Designing a minibinder against a DUF2141 domain-containing protein

The target is a DUF2141 domain-containing protein from Roseobacteraceae.

Target sequence: MTRFLTLAAVLTVLSSPASAEGLRLTIDGTRNSQGNILIAVFSEAKAYETLDFWQAEAFAAVPARPGSTAHAFPELTAGPYAVVLFHDENGDEDLNFNGGRPLEGIGVSGAGSPQDEPGFAEASVAPGNTKIHVFYGG

Starting binder sequence: QRRRLERKLKRLRLAYNMTPAFVILRLLQRFMRERERRRRRRGRGGGSREEEEEAEAELERQIRRARRRAEEDLERKIREVLRQ

In silico complex, binder last:
């Protein structure tokens, strides 16, 4: 006597683990808590290789912490990405650096020493966890 | 509308702040490699103080040019954003 087919709509929630995690950075080697770490993320080889920060995919400024700092870009779910960061110790993001310190702290994904200049392929990382070391000049 | 403009301008500021730091890093790395090549080729007697002073002066000029170009690019980009 049952006349109804129950249409079970299977609601598949498309939850991508990559979307939930995004690009996650562990930034180590920071020598003090002064100022901020300025982060740029490139998704295109030419923009990265020419240092065209106007074409960067994402930016962040995060407070510096001695040793290790973490930051996430949950929206960066595709990749590949090349990451460039700079320890701005005076902390003002201003055009008027009291500009005596161009090498105070710089990191690039894929770089293992301060002399490394990785190309886009070598610098590329997928979404997920990536460690970047800050190198200071001197 | 104001918030969108403010976000665009903030992005330009961050791009401007990053540009000189990385350009200067590359200029310094090139300078150090060239300095090492000069020392190897000439041995002890070839690297005159005058030649080293001129290389340092050229590096300083390159750094000033890189900063000036970044400022000019920022001004141009700001005008472009304000035209929209």
């Amino acid at each position: 006597m049952t006349r109804f087919l129950t249409l079970a709509a299977v609601l598949t929630v498309l939850s991508s683990p990559a979307s939930a995690e995004g690009l996650r950075l562990t930034i180590d080697g920071t020598r003090n808590s002064q100022g901020n770490i300025l982060i740029a993320v490139f998704s295109e080889a030419k923009a990265y290789e020419t240092l065209d920060f106007w074409q960067a995919e994402a930016f962040a400024a995060v407070p510096a912490r001695p040793g290790s700092t973490a930051h996430a870009f949950p929206e960066l779910t595709a990749g590949p990405y090349a990451v460039v960061l700079f320890h701005d110790e005076n902390g003002d993001e201003d055009l008027n650096f009291n500009g005596g310190r161009p090498l105070e702290g710089i990191g690039v994904s894929g770089a293992g020493s301060p002399q490394d200049e990785p190309g886009f392929a070598e610098a590329s990382v997928a979404p997920g966890n990536t460690k970047i070391h800050v190198f200071y000049g001197g | 509308q104001r918030r969108r403009l403010e976000r665009k301008l903030k992005r330009l500021r961050l791009a401007y702040n990053m540009t000189p730091a990385f350009v200067i890093l590359r200029l310094l790395q090139r300078f150090m490699r060239e300095r090492e090549r000069r020392r190897r080729r000439r041995g002890r007697g070839g690297g005159s103080r005058e030649e080293e002073e001129e290389a340092e002066a050229e590096l300083e000029r390159q750094i000033r040019r890189a900063r000036r170009r970044a400022e000019e690019d920022l001004e141009r980009k700001i005008r472009e954003v304000l035209r929209q």

All structures and binding outcomes described here are computed predictions rather than measurements.

1. L14→D appears to impair predicted binding. The substitution puts a negative charge in place of a hydrophobic side chain on the binder's first helix. Neither the starting design nor this mutant can be placed reliably on the target, so contacts cannot explain the result.

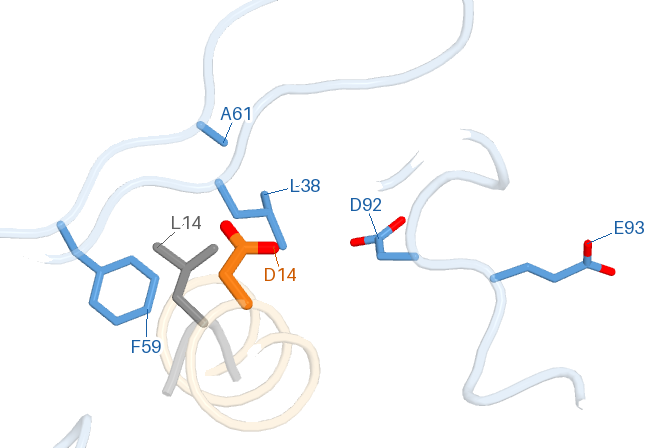
L14→D near target L38, F59, A61 and E93, with the old side chain in gray, the new one in orange and target residues in blue. Throughout, dashed lines are the polar contacts of just the one model drawn; some don't hold up in repeat predictions, and the text doesn't count them.

2. With A21→L, predicted binding goes down. Leucine adds bulk to the first helix, but again there is no dependable complex to interpret. The starting sequence remains the working design.

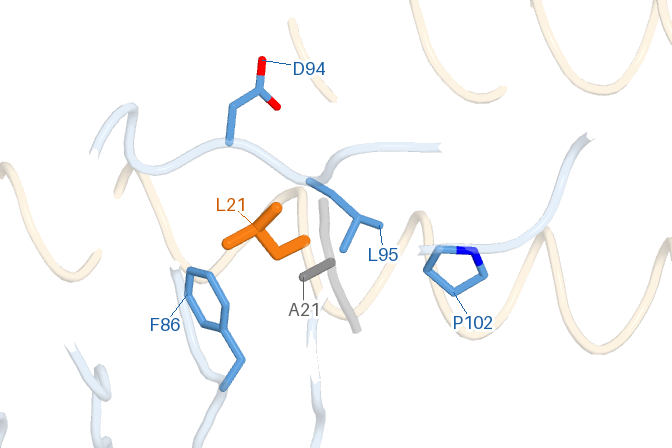
A21→L near target F86, D94, L95 and P102.

3. For K77→Y, the computed verdict on binding is unfavorable. An aromatic ring replaces a positive charge on the second helix, and the binder's placement is still uncertain. The substitution is dropped.

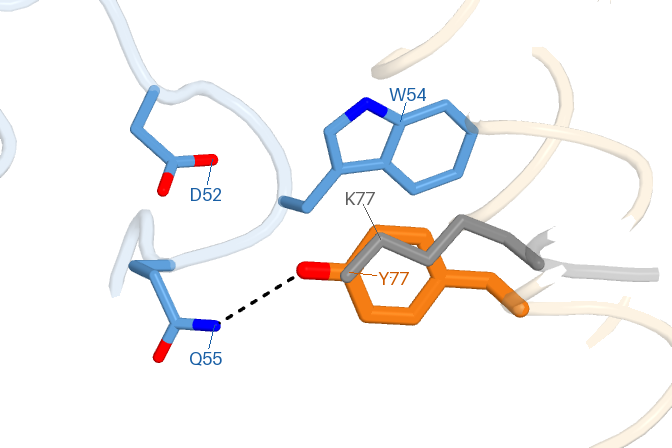
K77→Y near target D52, W54 and Q55.

4. Given K77→R, the binder is expected to bind far better. It now takes a well-defined position, with R77 lying against target W54. Arginine is both positive and flat at its tip, which may suit the tryptophan ring better than either lysine or tyrosine does. This mutant becomes the working design.

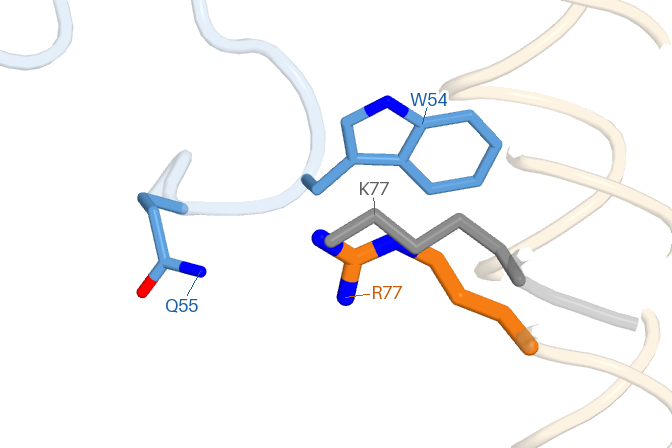
K77→R beside target W54 and Q55.

5. Y16→K appears to impair predicted binding severely. In the working design, Y16 on the first helix also rests on target W54; with lysine, the complex is no longer well defined. A flexible, charged chain is probably a poor replacement for the ring's broad surface, and Y16 stays.

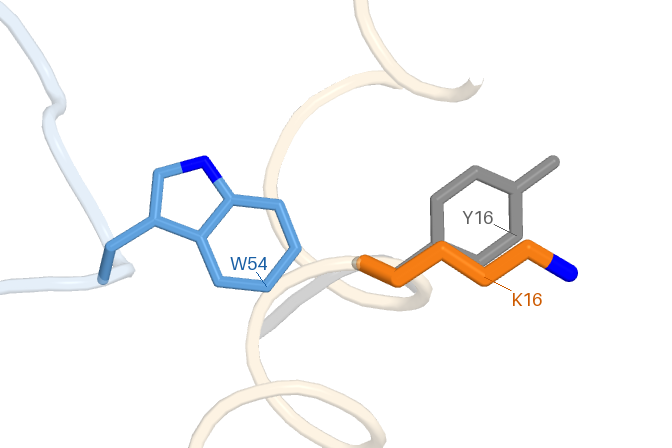
Y16→K beside target W54.

6. With M18→Y, modelled binding falls sharply. M18 on the first helix sits in a hydrophobic pocket formed by target L38, I39, A40, F53, F59, V84 and F86, whereas the mutant has no reliable placement. Methionine can bend to fit a cavity that likely cannot accept a rigid ring with a polar tip. M18 is retained.

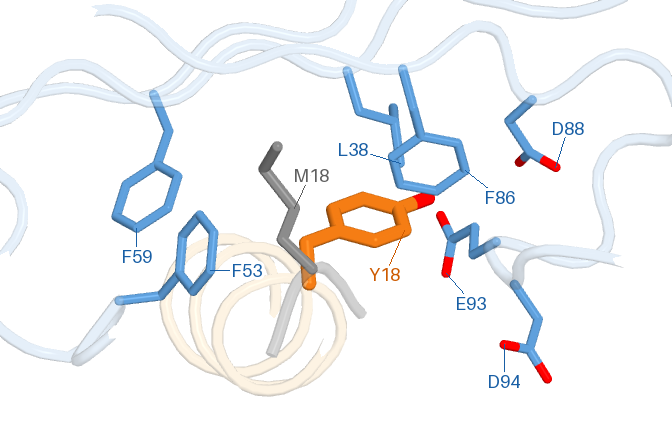
M18→Y, overlaid on the earlier design's pose, among target L38, F53, F59 and F86.

7. For L28→H, the predicted effect on binding is about neutral. L28 on the first helix contacts target F97, and histidine keeps that contact while also reaching target G100. Either side chain seems able to cover this loop, and the working design keeps leucine.

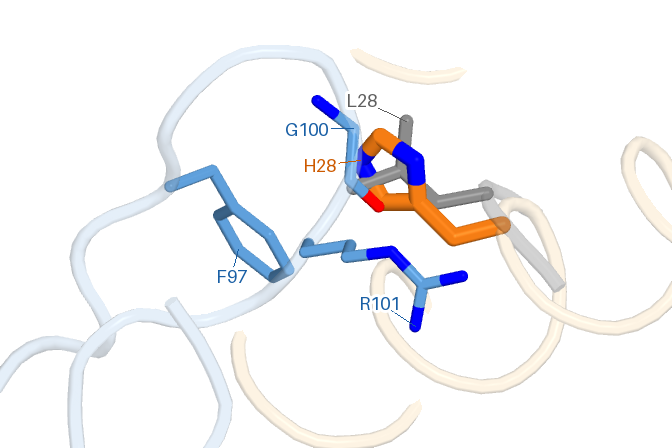
L28→H near target F97, G100 and R101.

8. Given D73→E, the binder is expected to bind much as before. Both acids lie against target W54 from the second helix, so the extra length seems to matter little. A contact between binder Q29 and target E117 disappears without evident cost. The substitution is not adopted.

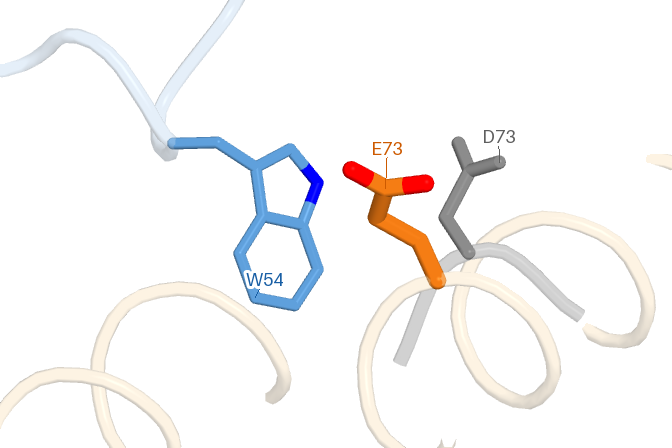
D73→E beside target W54.

9. R11→A + R13→I appears to weaken predicted binding greatly. On the first helix, R11 hydrogen-bonds to the backbone of target A56 and rests on target F59, while R13 forms a salt bridge with target E93. Nonpolar replacements can make neither polar link, and the binder's position becomes uncertain. The loss cannot be assigned to one substitution, and both arginines stay.

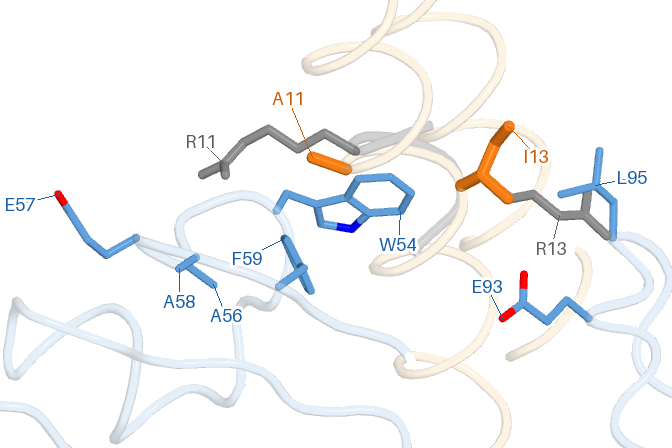
R11→A + R13→I near target A56, E57, F59 and E93.

10. With A21→L, now tried in the design carrying R77, computed binding drops steeply. A21 fits against target F86 and L95, and the mutant loses its defined placement. The helix probably approaches the target too closely here to leave room for leucine. Alanine is kept.

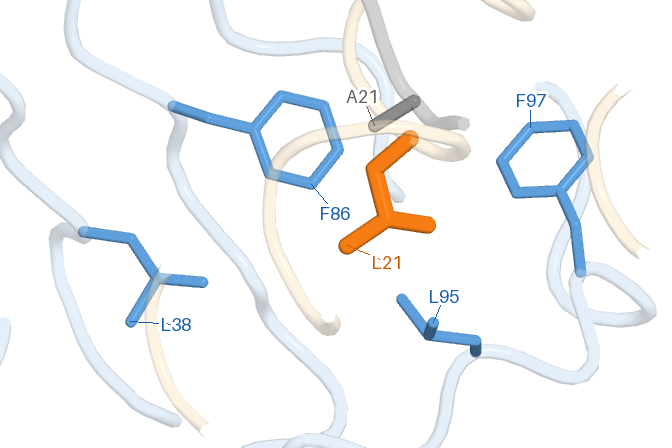
A21→L among target L38, F86, L95 and F97.

11. For Y16→F + R77→L, the modelled verdict is strongly unfavorable. The original residues meet target W54 from different helices, and no trustworthy complex emerges without them. Losing arginine is a plausible cause given mutant 4, but the tyrosine hydroxyl goes at the same time, so the effects cannot be separated. Neither substitution is kept.

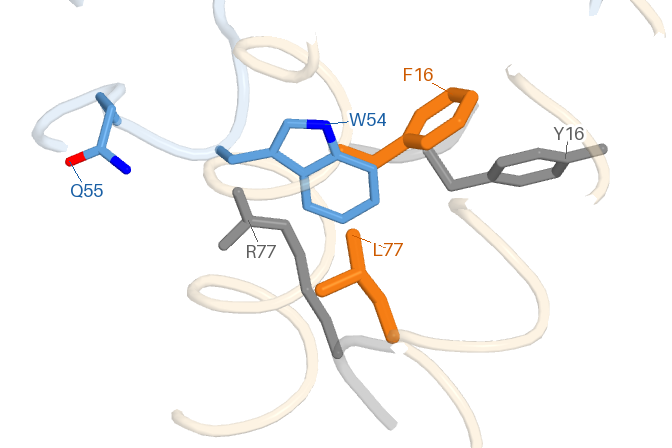
Y16→F + R77→L, overlaid on the earlier design's pose, beside target W54 and Q55.

12. Given R26→I + R67→H, the binder is predicted to bind far worse. R26 on the first helix hydrogen-bonds to the backbone of target E49 and touches target L51; R67 on the second forms a salt bridge with target D94. The shorter, largely uncharged replacements probably cannot maintain those links, and the mutant finds no settled position. Either substitution could be responsible, and both are discarded.

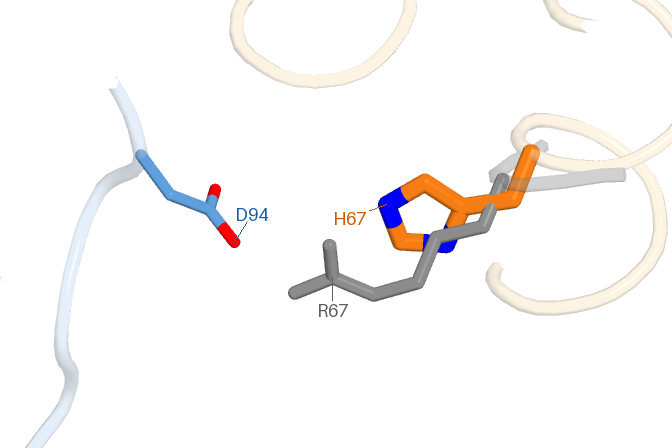
R67→H, overlaid on the earlier design's pose, beside target D94.

13. F22→M + D73→K appears to damage predicted binding heavily, leaving the complex unresolved. F22 on the first helix nestles among target L51, F53, V84, L85, F86 and I106, a hydrophobic site that methionine may fill less well. Lysine at 73 reverses a charge beside target W54 and might repel binder R77. The two explanations cannot be told apart, and the working design is unchanged.

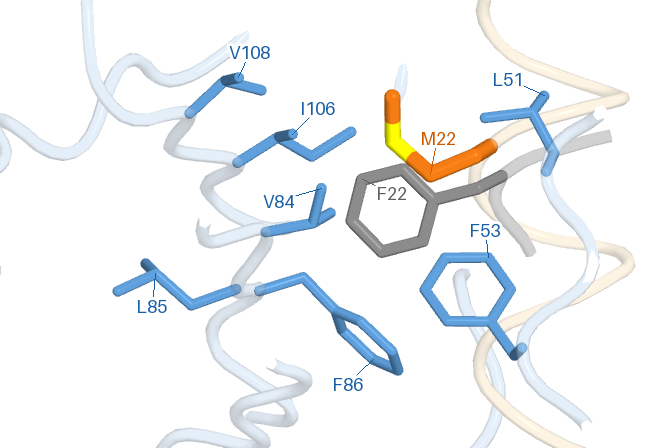
F22→M among target L51, F53, V84, L85, F86 and I106.

14. With R26→D, predicted binding declines. Arginine's hydrogen bond to the target E49 backbone and its contact with target L51 vanish, and aspartate finds no lasting partner, presumably because it is short and cannot donate that bond. Binder F22 also loses target L51, and binder Q29 loses target E117. A new hydrogen bond from binder R11 to the target E57 backbone does not seem to compensate, so R26 stays.

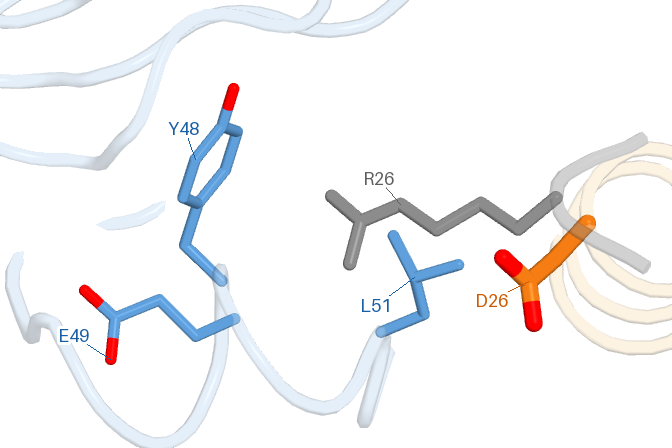
R26→D near target Y48, E49 and L51.

15. For Q29→R, the computed verdict is strongly favorable. Glutamine on the first helix rests against target E117, whereas the longer arginine hydrogen-bonds to the backbone of target P114. The salt bridge to target E117 passes from binder R33 to R26, and binder R11 gains a hydrogen bond to the target E57 backbone. This rearranged network likely holds the helix more firmly, and the mutant becomes the working design.

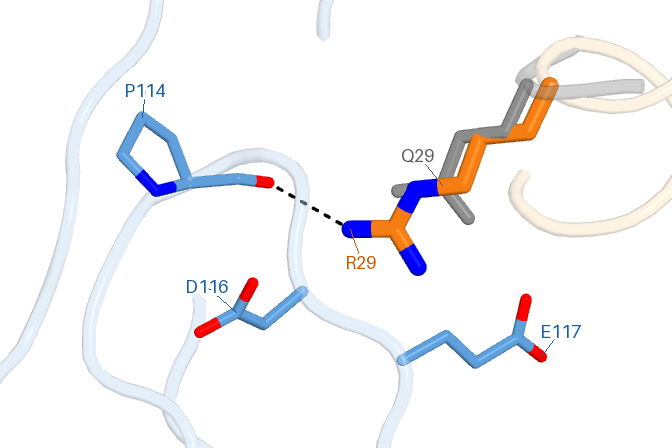
Q29→R near target P114, D116 and E117.

16. Given L28→H on this new background, the binder is expected to bind about as well as before. Leucine and histidine both contact target F97 and G100, which again suggests a tolerant position. Leucine remains.

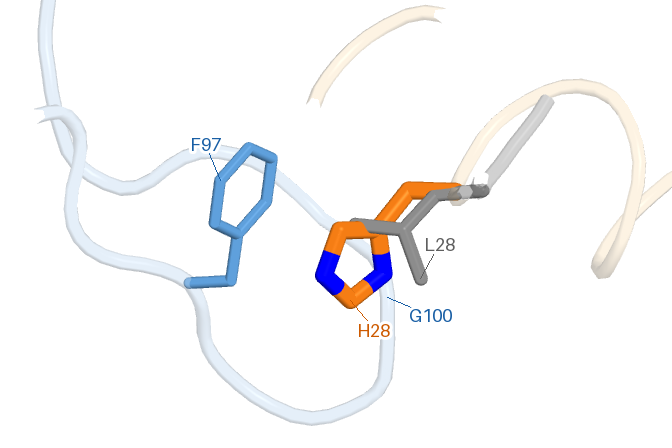
L28→H beside target F97 and G100.

17. N17→A + L74→Y appears to improve predicted binding. Alanine on the first helix gives up asparagine's hydrogen bond to target E93 but still touches that residue. On the second helix, tyrosine takes over leucine's contact with target W54, perhaps adding favorable ring-to-ring packing. Elsewhere, binder R13, L14 and R26 gain packing against target E93, A61 and E117, respectively. Neither substitution is tested alone, so neither can claim the gain, and both enter the working design.

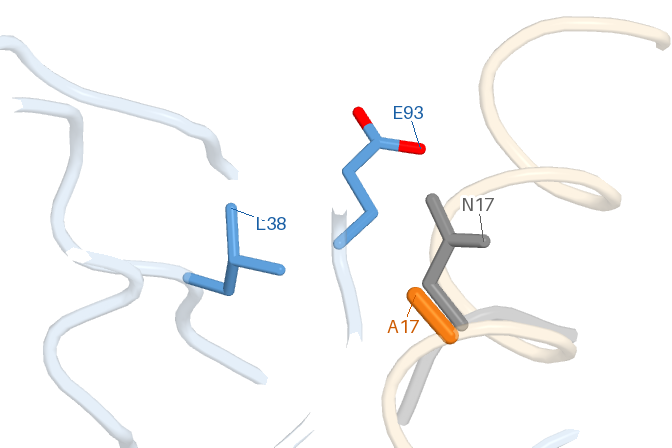
N17→A near target L38 and E93.

18. With Y74→D, modelled binding goes down a long way. Aspartate still touches target W54, but a small, charged group is probably a much poorer partner for the ring than tyrosine or leucine. Binder L14, V23 and L25 also lose their respective contacts with target A61, L51 and P102. Target E117 gains a contact with binder R29 and a salt bridge with binder R33, apparently too little to offset the losses. Y74 is retained.

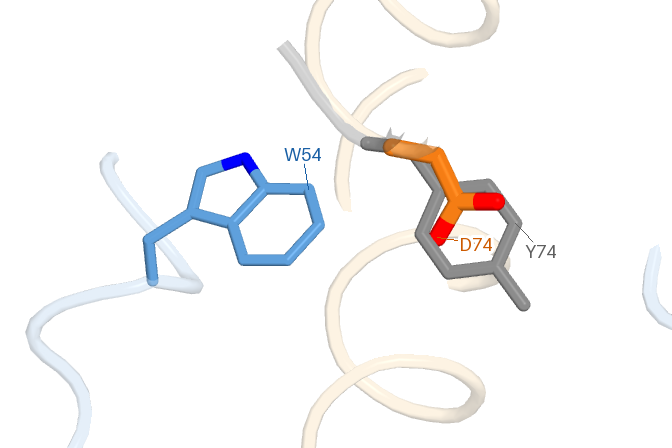
Y74→D beside target W54.

19. For L12→W + R13→M, the predicted verdict is highly unfavorable. Tryptophan keeps leucine's contact with target W54, while methionine trades arginine's salt bridge and packing with target E93 for a contact with target L95. Farther along the first helix, R26 loses target E117, which pairs with binder R33 instead, and binder L14 loses target A61. Added bulk, the missing charge or both may shift the helix. Neither substitution is kept.

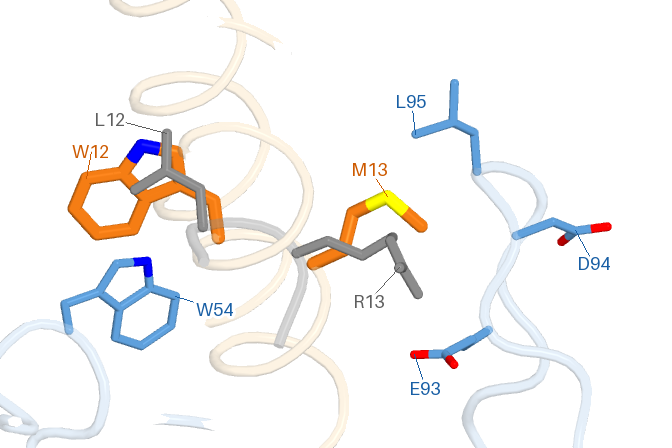
L12→W + R13→M near target W54, E93, D94 and L95.

The best design overall is mutant 17, which carries N17→A + Q29→R + L74→Y + K77→R. It is predicted to bind far better than the starting design, through a confidently modelled interface.

Final binder sequence: QRRRLERKLKRLRLAYAMTPAFVILRLLRRFMRERERRRRRRGRGGGSREEEEEAEAELERQIRRARRRAEEDYERRIREVLRQ

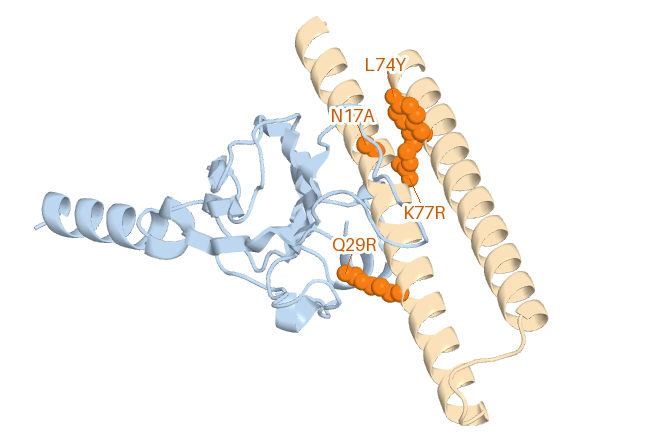
The whole final complex, with the target in pale blue, the binder in pale orange and the side chains that differ from the start as orange spheres.

The predictions favor a binder whose first helix lays a closely fitted hydrophobic face on the target. Flexible M18 and aromatic F22 occupy the patch around target F53, V84 and F86, with a small alanine at binder position 21. Binder L14, A15, V23, I24 and L25 extend this face, and position 28 accepts leucine or histidine. Target W54 is a second anchor, best served among the variants tried by arginine at 77 and a large, uncharged side chain at 74. The best design has tyrosine there, together with alanine at 17, and either acid is tolerated at 73.

Around this core, the predictions favor arginines. Binder R11, R26 and R29 hydrogen-bond to the target backbone, while R13, R26 and R67 pair with target E93, E117 and D94, respectively. The evidence is most direct at 26 and 29, since the others are changed only in pairs. The predictions argue against a tyrosine ring at 18, extra bulk at 21, lysine at 16, aspartate at 14, 26 or 74, and trading the surrounding arginines for uncharged side chains.